The target is a thioesterase domain-containing protein from Candidatus Yanofskybacteria: MNERIDQLRQRFDTEPLVIFMDIKLEKIGKGYAVLTALIRPEFLIAGKRIVQGGVIDVIADFAGVYAAMSTIPVSEEEFHTPAQTLTTHFLRPISGDEHLIRAVALVSDETRGHVIVNVDTYTAAEFAPHVNSNKKASTRICFSKPRKR

We start from this antibody Fv, numbered sequentially along each chain: VH: DVQLQESGPSLVKPSQTLSLTCSVTGDSIEWLAWSWIRKFPGNRLEYMGYVADEDYAVYNPSLKSRISITRDTSKNQYYLDLNSVTTEDTATYYCANRHLVYWGQGTLVTVSA VL: DIVLTQSPATLSVTPGNSVSLSCRASQSIGSNLHWYQQKSHESPRLLIKYVTSLLSGIPSRFSGSGSGTDFTLSINSVETEDFGMYFCQQRKSKIPTFGGGTKLEIK

The two are predicted to dock like this:
């Protein structure tokens, strides 16, 4: 399991979209990942100081896929496909005056064919994975499990 | 609001280990990565590294054989150990978050016989 | 390693005048260039992220420009509280690096 986590940490820094958006992996372990990104002008809705929902979804997708991949033993093949579904509820706007976007991904359920990940999005000033009142967005992602060959 | 505070000795002798503590309030250190930075006389800033987990840290290659950054989540603190110091390690040491937005006030450490 | 070269090393200015501080990168860093202010006996304070984005609470007299390898911090009508050190920083590489700083001092 530590070997899988080390592989994922190394892989994260090679992801082209992660590099482009300057997203950081703060923490990863079995069934969880925490990602952050500094808010930058390219993240904002044109003419408004509010973060685009699509930016939140991209960060949540990376957090979710890394949380899901962390549950795969080293002896098994990694995911190589995108999420099957991604559903986000945008609960509160993220102001461009805030500093960071923080995505906290936790695997919530696992079936024979799927891994379900919940990703909650916060700003840097608030971190409470179980407290809904401070949440900016809530994302649920379904991933297909790798098949044996 | 996140606040960081450095603590430790202000004077260390050459060849000893420089050991500093960063105390964090306003956020838990458990789920985030935390950095050390130093500023030398003459105003040169150097990013030293960060700690993300009890067994995972990333270090500036210039310090790799001498540096250790660790944490204790029960105390909400993280630590810098710099081994085999010389007078060239005299600097103001800062703790900060991974994105370098929140900084401690800094602590001057002098390495002198 | 990405080296950032700041110039000039020292700027002497009378309050009310405008100044520009230069930062040059040894290779392209896109827009991954950030500016810090450090006053005497204080920690570094992030002023501008990603070349142009002012942090909350930073006066509008501060602005940033540039891309690739050449970057500028501008202060329109310098005030007495603006004196101190200014550092540029890049985060394109895994280990961030800082410029050598520009000292802004009263003339």
């Amino acid at each position: 399991m530590n070997e899988r986590i080390d592989q994922l940490r190394q892989r994260f820094d090679t992801e082209p979209l992660v590099i482009f958006m300057d997203i950081k992996l703060e923490k990863i372990g079995k069934g969880y990942a925490v990602l952050t990104a500094l808010i930058r002008p390219e993240f904002l809705i044109a003419g408004k100081r509010i973060v685009q929902g699509g930016v939140i979804d991209v960060i949540a997708d990376f957090a979710g896929v890394y949380a899901a991949m962390s549950t795969i033993p080293v002896s098994e093949e990694e995911f190589h496909t995108p999420a099957q579904t991604l559903t986000t509820h945008f609960l509160r706007p993220i102001s461009g005056d805030e500093h960071l976007i923080r995505a906290v991904a936790l695997v919530s359920d696992e079936t024979r064919g799927h891994v379900i990940v919940n990703v909650d999005t916060y700003t840097a000033a608030e971190f409470a994975p179980h407290v809904n009142s401070n949440k900016k967005a809530s994302t649920r992602i379904c991933f297909s499990k790798p098949r044996k060959r | 609001d996140v606040q960081l505070q450095e603590s430790g000795p202000s004077l260390v002798k050459p060849s000893q280990t420089l050991s500093l503590t960063c105390s964090v309030t306003g956020d838990s250190i458990e789920w985030l990565a935390w950095s050390w930075i130093r500023k030398f006389p003459g105003n040169r800033l150097e990013y030293m590294g960060y700690v993300a987990d009890e067994d995972y840290a990333v270090y500036n290659p210039s310090l790799k054989s001498r540096i250790s950054i660790t944490r204790d989540t029960s105390k909400n603190q993280y630590y810098l150990d710099l081994n085999s110091v010389t007078t060239e390690d005299t600097a103001t040491y800062y703790c900060a978050n991974r994105h370098l937005v929140y900084w401690g006030q800094g602590t001057l450490v002098t390495v002198s016989a | 390693d990405i080296v950032l070269t700041q110039s000039p090393a020292t700027l002497s200015v009378t309050p009310g005048n405008s100044v520009s501080l230069s930062c040059r990168a040894s290779q392209s860093i896109g827009s991954n260039l950030h500016w810090y202010q450090q006053k005497s006996h204080e920690s570094p304070r992030l002023l501008i992220k990603y070349v142009t984005s002012l942090l909350s609470g930073i006066p509008s007299r501060f602005s940033g420009s540039g891309s690739g390898t050449d970057f500028t911090l501008s202060i329109n009508s310098v005030e007495t509280e603006d004196f101190g050190m200014y550092f540029c920083q890049q985060r394109k590489s895994k280990i961030p690096t800082f410029g050598g700083g520009t000292k802004l001092e009263i003339k």

Every structure and every effect on binding described here is computed, not measured.

Our first mutant changes heavy-chain Leu32 to Lys, in CDR-H1, where the leucine rests against target Glu26. The modelled interface deteriorates sharply, and no reliable pose emerges. Lysine beside glutamate sounds attractive, but target Arg102 is also nearby, and this spot probably favors nonpolar packing over charge.

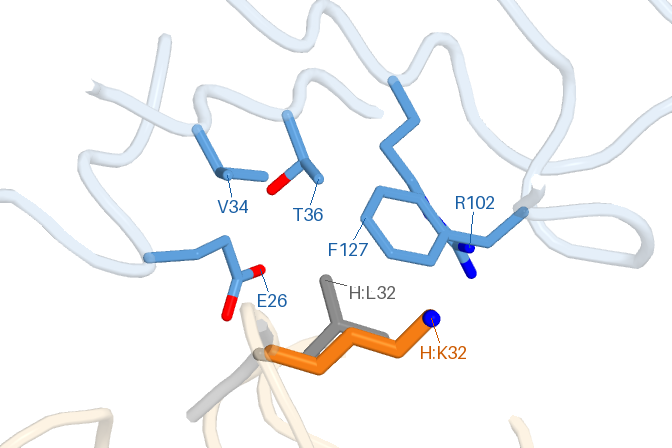
Heavy-chain Leu32 (gray) to Lys (orange), overlaid on the earlier pose, with target Glu26 and Arg102 in blue. Dashes in these pictures mark polar contacts in a single prediction; the description keeps to bonds found in a majority of the models.

Next we pair heavy-chain Ala52 to Thr with heavy-chain His99 to Leu. The alanine only grazes the target, while the histidine, in CDR-H3, hydrogen-bonds to target Thr36 amid Lys24, Ala37, Leu38 and Leu100. The modelled interface deteriorates. Threonine meets target Glu26, but leucine keeps only target Lys24 and Leu38, so the lost ring and hydrogen bond are the likelier cause.

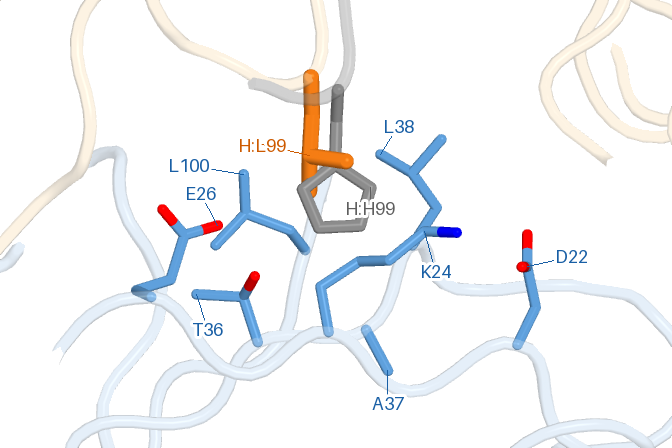
Heavy-chain His99 to Leu, among target Lys24, Thr36, Leu38 and Leu100.

Heavy-chain Tyr56 to Pro replaces a CDR-H2 ring that lies against target Arg9. Here the modelled interface deteriorates. Despite new contacts elsewhere, proline finds no steady partner, suggesting that an aromatic face against the arginine is useful.

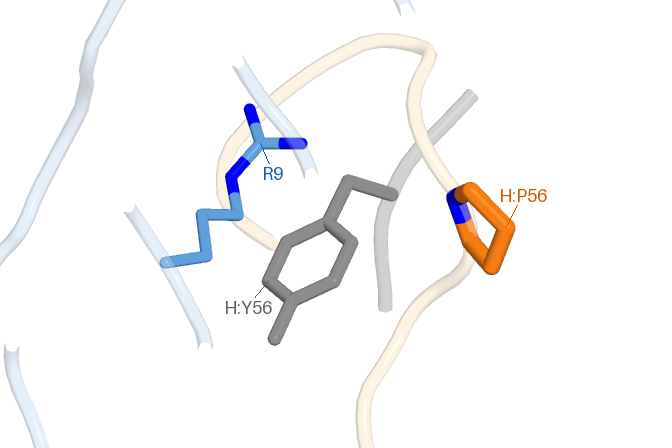
Heavy-chain Tyr56 to Pro, beside target Arg9.

Now take three substitutions: heavy-chain Trp31 to Phe, heavy-chain Ala33 to Ser and light-chain Leu55 to Ile. On the target, the tryptophan covers Lys27, Tyr32 and Val34, the alanine's backbone bonds to Glu26, and the leucine touches His99. The modelled interface improves, making this our best design so far, the incumbent. Phenylalanine meets target Lys27, Val34 and Pro129, isoleucine keeps the leucine's contact, and serine adds hydrogen bonds to target Glu26. Those bonds may explain the gain, though no substitution is tested alone.

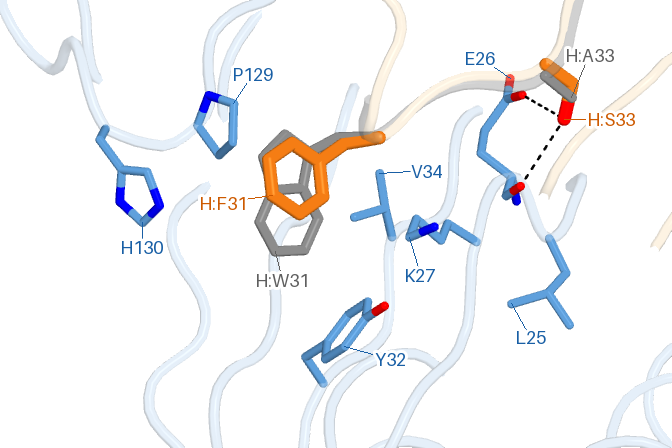
Heavy-chain Trp31 to Phe and Ala33 to Ser, with target Glu26, Lys27 and Val34.

On the light chain, we try Tyr50 to Asp with Lys94 to Asn. The CDR-L2 tyrosine hydrogen-bonds to target Asp22 and leans on Leu38 and Arg40; the lysine just brushes target Asp13. The modelled interface deteriorates badly, leaving no trustworthy pose. Plausibly, we have traded a well-fitted ring for a charge that repels target Asp22.

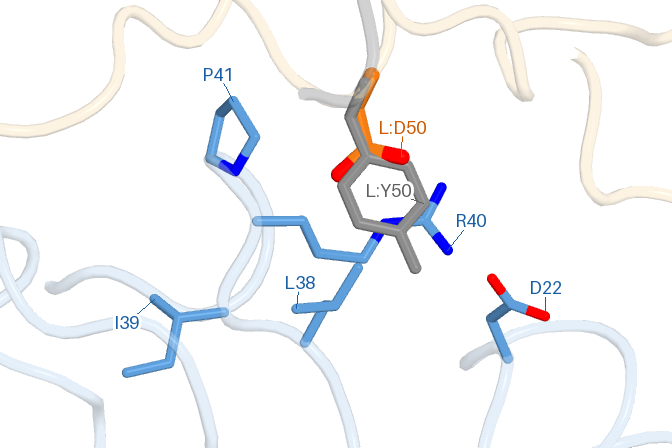
Light-chain Tyr50 to Asp, overlaid on the earlier pose, with target Asp22, Leu38 and Arg40.

What about heavy-chain Asp53 to Ile? This CDR-H2 aspartate forms salt bridges with target Arg9 and Lys27. We see a large deterioration in the modelled interface, and the antibody cannot be placed with confidence. That basic patch apparently needs an acidic partner.

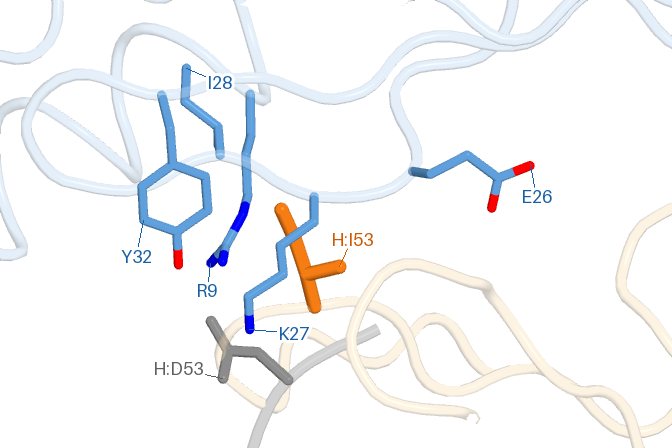
Heavy-chain Asp53 to Ile, overlaid on the earlier pose, near target Arg9 and Lys27.

The next mutant combines heavy-chain Asp27 to Thr, heavy-chain Phe31 to Leu and light-chain Tyr50 to Gly. The aspartate pairs with target Arg102, while the rings cover the patches around target Val34 and Leu38, respectively. Against the incumbent, the modelled interface deteriorates. The pose shifts and all three replacements make only glancing contact, so the lost salt bridge and packing may share the blame.

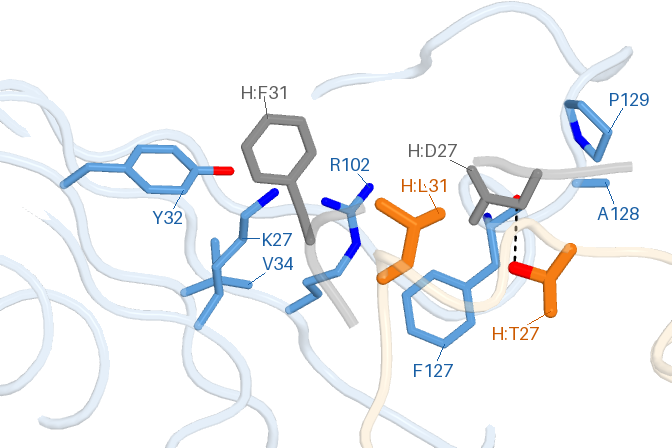
Heavy-chain Phe31 to Leu and Asp27 to Thr, with target Val34, Arg102 and Phe127.

Heavy-chain Arg98 to Lys alters a CDR-H3 residue that lies along target Lys24 and bonds to the backbone of Leu25. The modelled interface deteriorates. Lysine keeps the bond but loses the packing, and heavy-chain Phe31 loses contacts too. Arginine's broad, flat tip seems to offer something that charge alone does not.

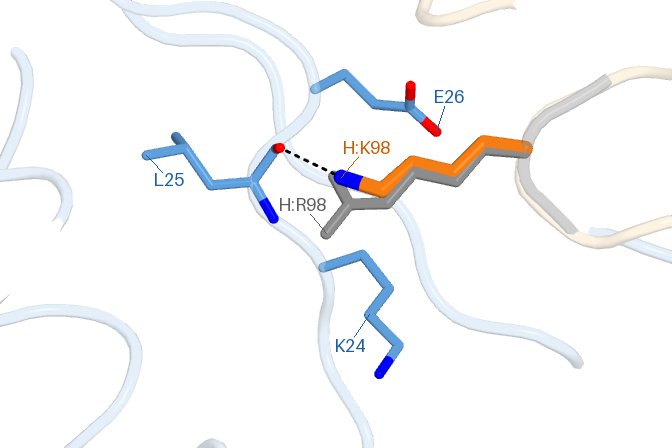
Heavy-chain Arg98 to Lys, alongside target Lys24, Leu25 and Glu26.

Consider heavy-chain Ser33 to Arg and Arg98 to Gly, with light-chain Tyr50 to Gln. The original residues hydrogen-bond to target Glu26, Leu25 and Asp22, respectively. The modelled interface deteriorates severely. Without a dependable pose we cannot separate the causes, but disturbing three anchors is presumably too much.

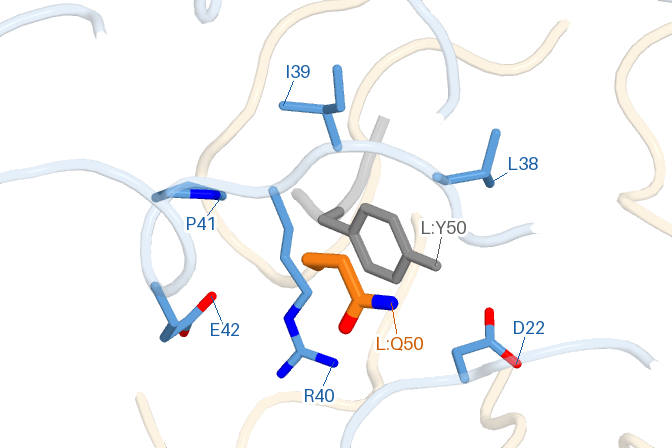
Light-chain Tyr50 to Gln, with target Asp22, Leu38 and Arg40.

We turn to light-chain Ser53 to Ala and light-chain Arg91 to Gly. The serine touches target Pro41; the arginine, in CDR-L3, skims target Asp22, Lys24 and Leu38. The modelled interface improves, and both substitutions join the incumbent. Alanine still touches the proline, glycine hardly reaches the target, and heavy-chain Tyr102 picks up target His99. Shedding a bulky, underused charge might help, but the contacts offer no clear explanation.

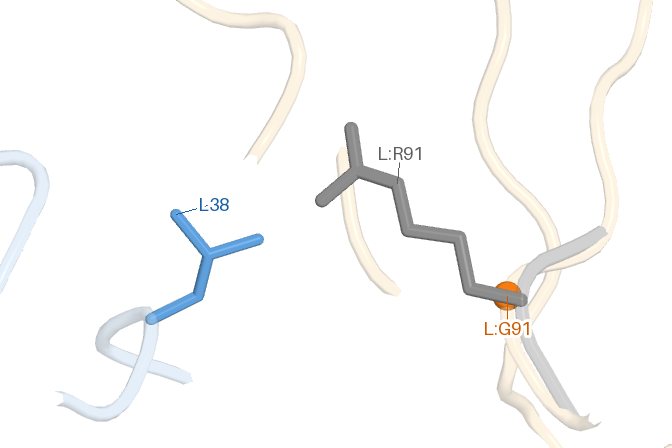
Light-chain Arg91 to Gly, near target Leu38.

Heavy-chain Leu32 to Tyr comes with heavy-chain Tyr102 to Arg. The leucine now sits against target Glu26 and Arg102, and the outgoing tyrosine against target His99. With this pair, the modelled interface deteriorates. The new arginine finds no stable contact, and the new tyrosine bonds to target Arg102, which loses its salt bridge to heavy-chain Asp27. Perhaps the larger ring crowds CDR-H1.

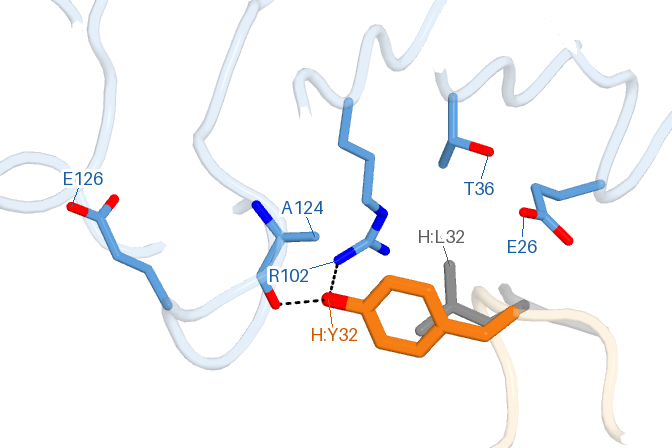
Heavy-chain Leu32 to Tyr, with target Glu26 and Arg102.

Another mutant carries heavy-chain Ser33 to Arg, heavy-chain Val101 to Arg and light-chain Ser31 to Ala. The old residues engage target Glu26, His99 and Arg40, in that order. The modelled interface deteriorates steeply, with no credible pose. Both mutants with heavy-chain Arg33 fare this way, hinting at too little room, although each carries other substitutions.

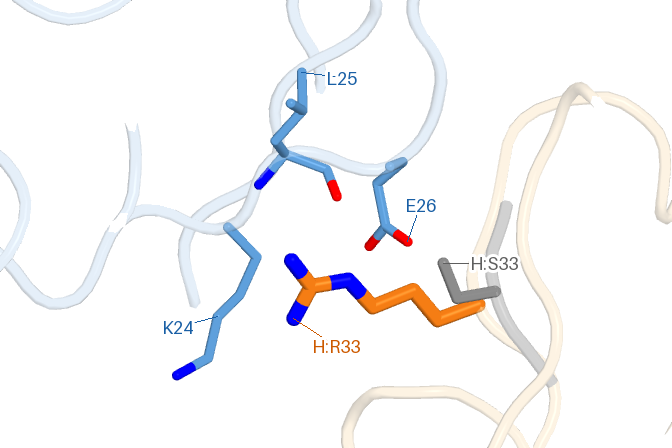
Heavy-chain Ser33 to Arg, overlaid on the earlier pose, beside target Lys24, Leu25 and Glu26.

Heavy-chain Phe31 to Trp restores the starting residue where phenylalanine currently touches target Val34 and Phe127. The modelled interface is essentially unchanged, so the incumbent stays. Tryptophan adds contact with target Lys27, while heavy-chain Glu30 loses its backbone bond to that lysine. Either ring appears to serve.

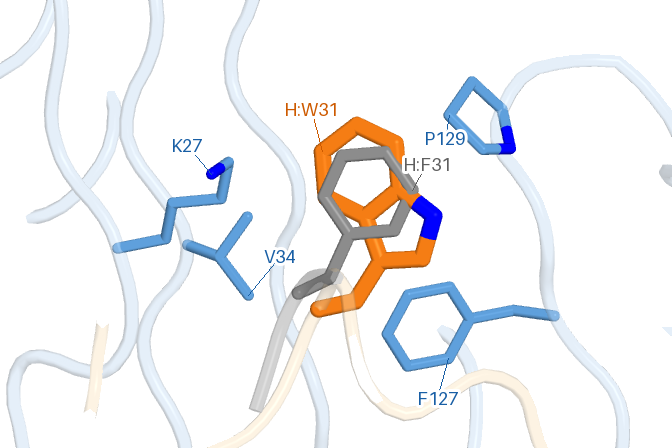
Heavy-chain Phe31 to Trp, with target Lys27, Val34 and Phe127.

Now heavy-chain His99 to Trp, where the histidine bonds to target Thr36 and nestles among Lys24, Ala37, Leu38 and Leu100. The modelled interface improves, giving a new incumbent. Tryptophan preserves all those contacts and adds packing against target Asp22 and Thr36. Its larger ring probably fills the site better while still offering a hydrogen-bond donor.

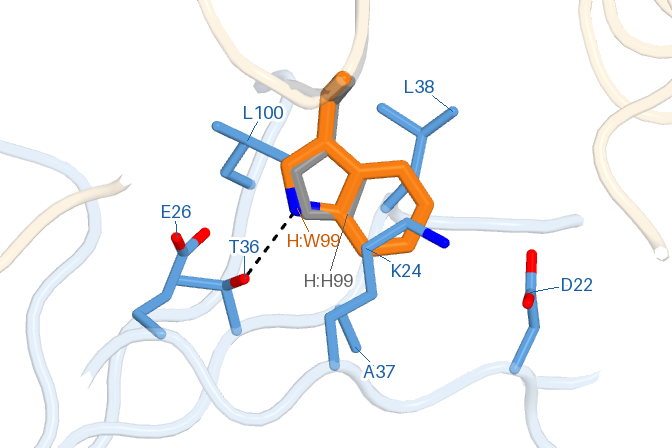
Heavy-chain His99 to Trp, among target Asp22, Lys24, Thr36 and Leu38.

Then we combine heavy-chain Leu32 to Asp with heavy-chain Trp99 to His, changing the residues that cover target Glu26 and Arg102 and the Thr36 site. The modelled interface deteriorates greatly. The pose moves, histidine covers less surface, and heavy-chain Asp53 loses target Lys27. The new aspartate lies near target Glu26, so repulsion likely compounds the loss of tryptophan.

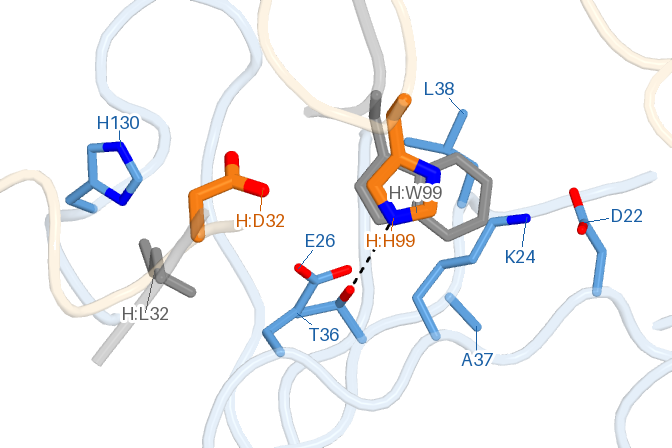
Heavy-chain Trp99 to His and Leu32 to Asp, with target Glu26, Thr36 and His130.

The best design overall carries heavy-chain Phe31, Ser33 and Trp99 with light-chain Ala53, Ile55 and Gly91. Its modelled interface is confidently predicted and far better than the starting one: VH: DVQLQESGPSLVKPSQTLSLTCSVTGDSIEFLSWSWIRKFPGNRLEYMGYVADEDYAVYNPSLKSRISITRDTSKNQYYLDLNSVTTEDTATYYCANRWLVYWGQGTLVTVSA VL: DIVLTQSPATLSVTPGNSVSLSCRASQSIGSNLHWYQQKSHESPRLLIKYVTALISGIPSRFSGSGSGTDFTLSINSVETEDFGMYFCQQGKSKIPTFGGGTKLEIK

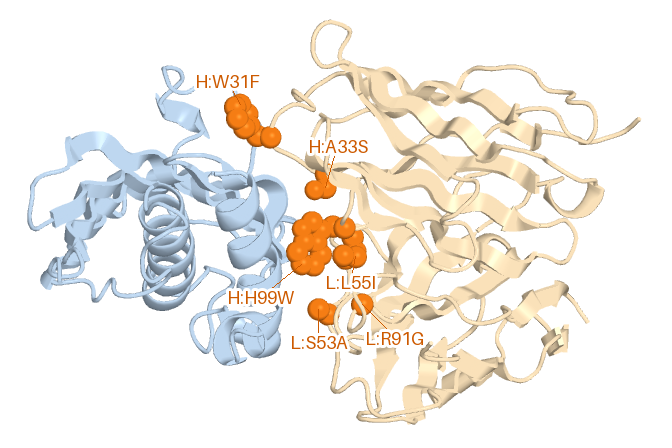
The final complex, with the target pale blue, the antibody pale orange and the changed side chains as orange spheres.

So what does this target want? In CDR-H3, the predictions favor a large, hydrogen-bonding ring at heavy-chain 99, facing target Thr36 and Leu38, and arginine at heavy-chain 98, along target Lys24 and Leu25. In CDR-H1, they favor an aromatic at heavy-chain 31 over target Val34, then leucine and a small residue such as serine against target Glu26.

Around these, the preferred models keep heavy-chain Asp53 and Asp27 opposite target Lys27 and Arg102, heavy-chain Tyr56 on target Arg9, and light-chain Tyr50 bonded to target Asp22. The predictions argue against charge at heavy-chain 32, losing the acid at heavy-chain 53 and proline at heavy-chain 56. More tentatively, because those substitutions never come alone, they also disfavor arginine at heavy-chain 33 and removing the ring at light-chain 50.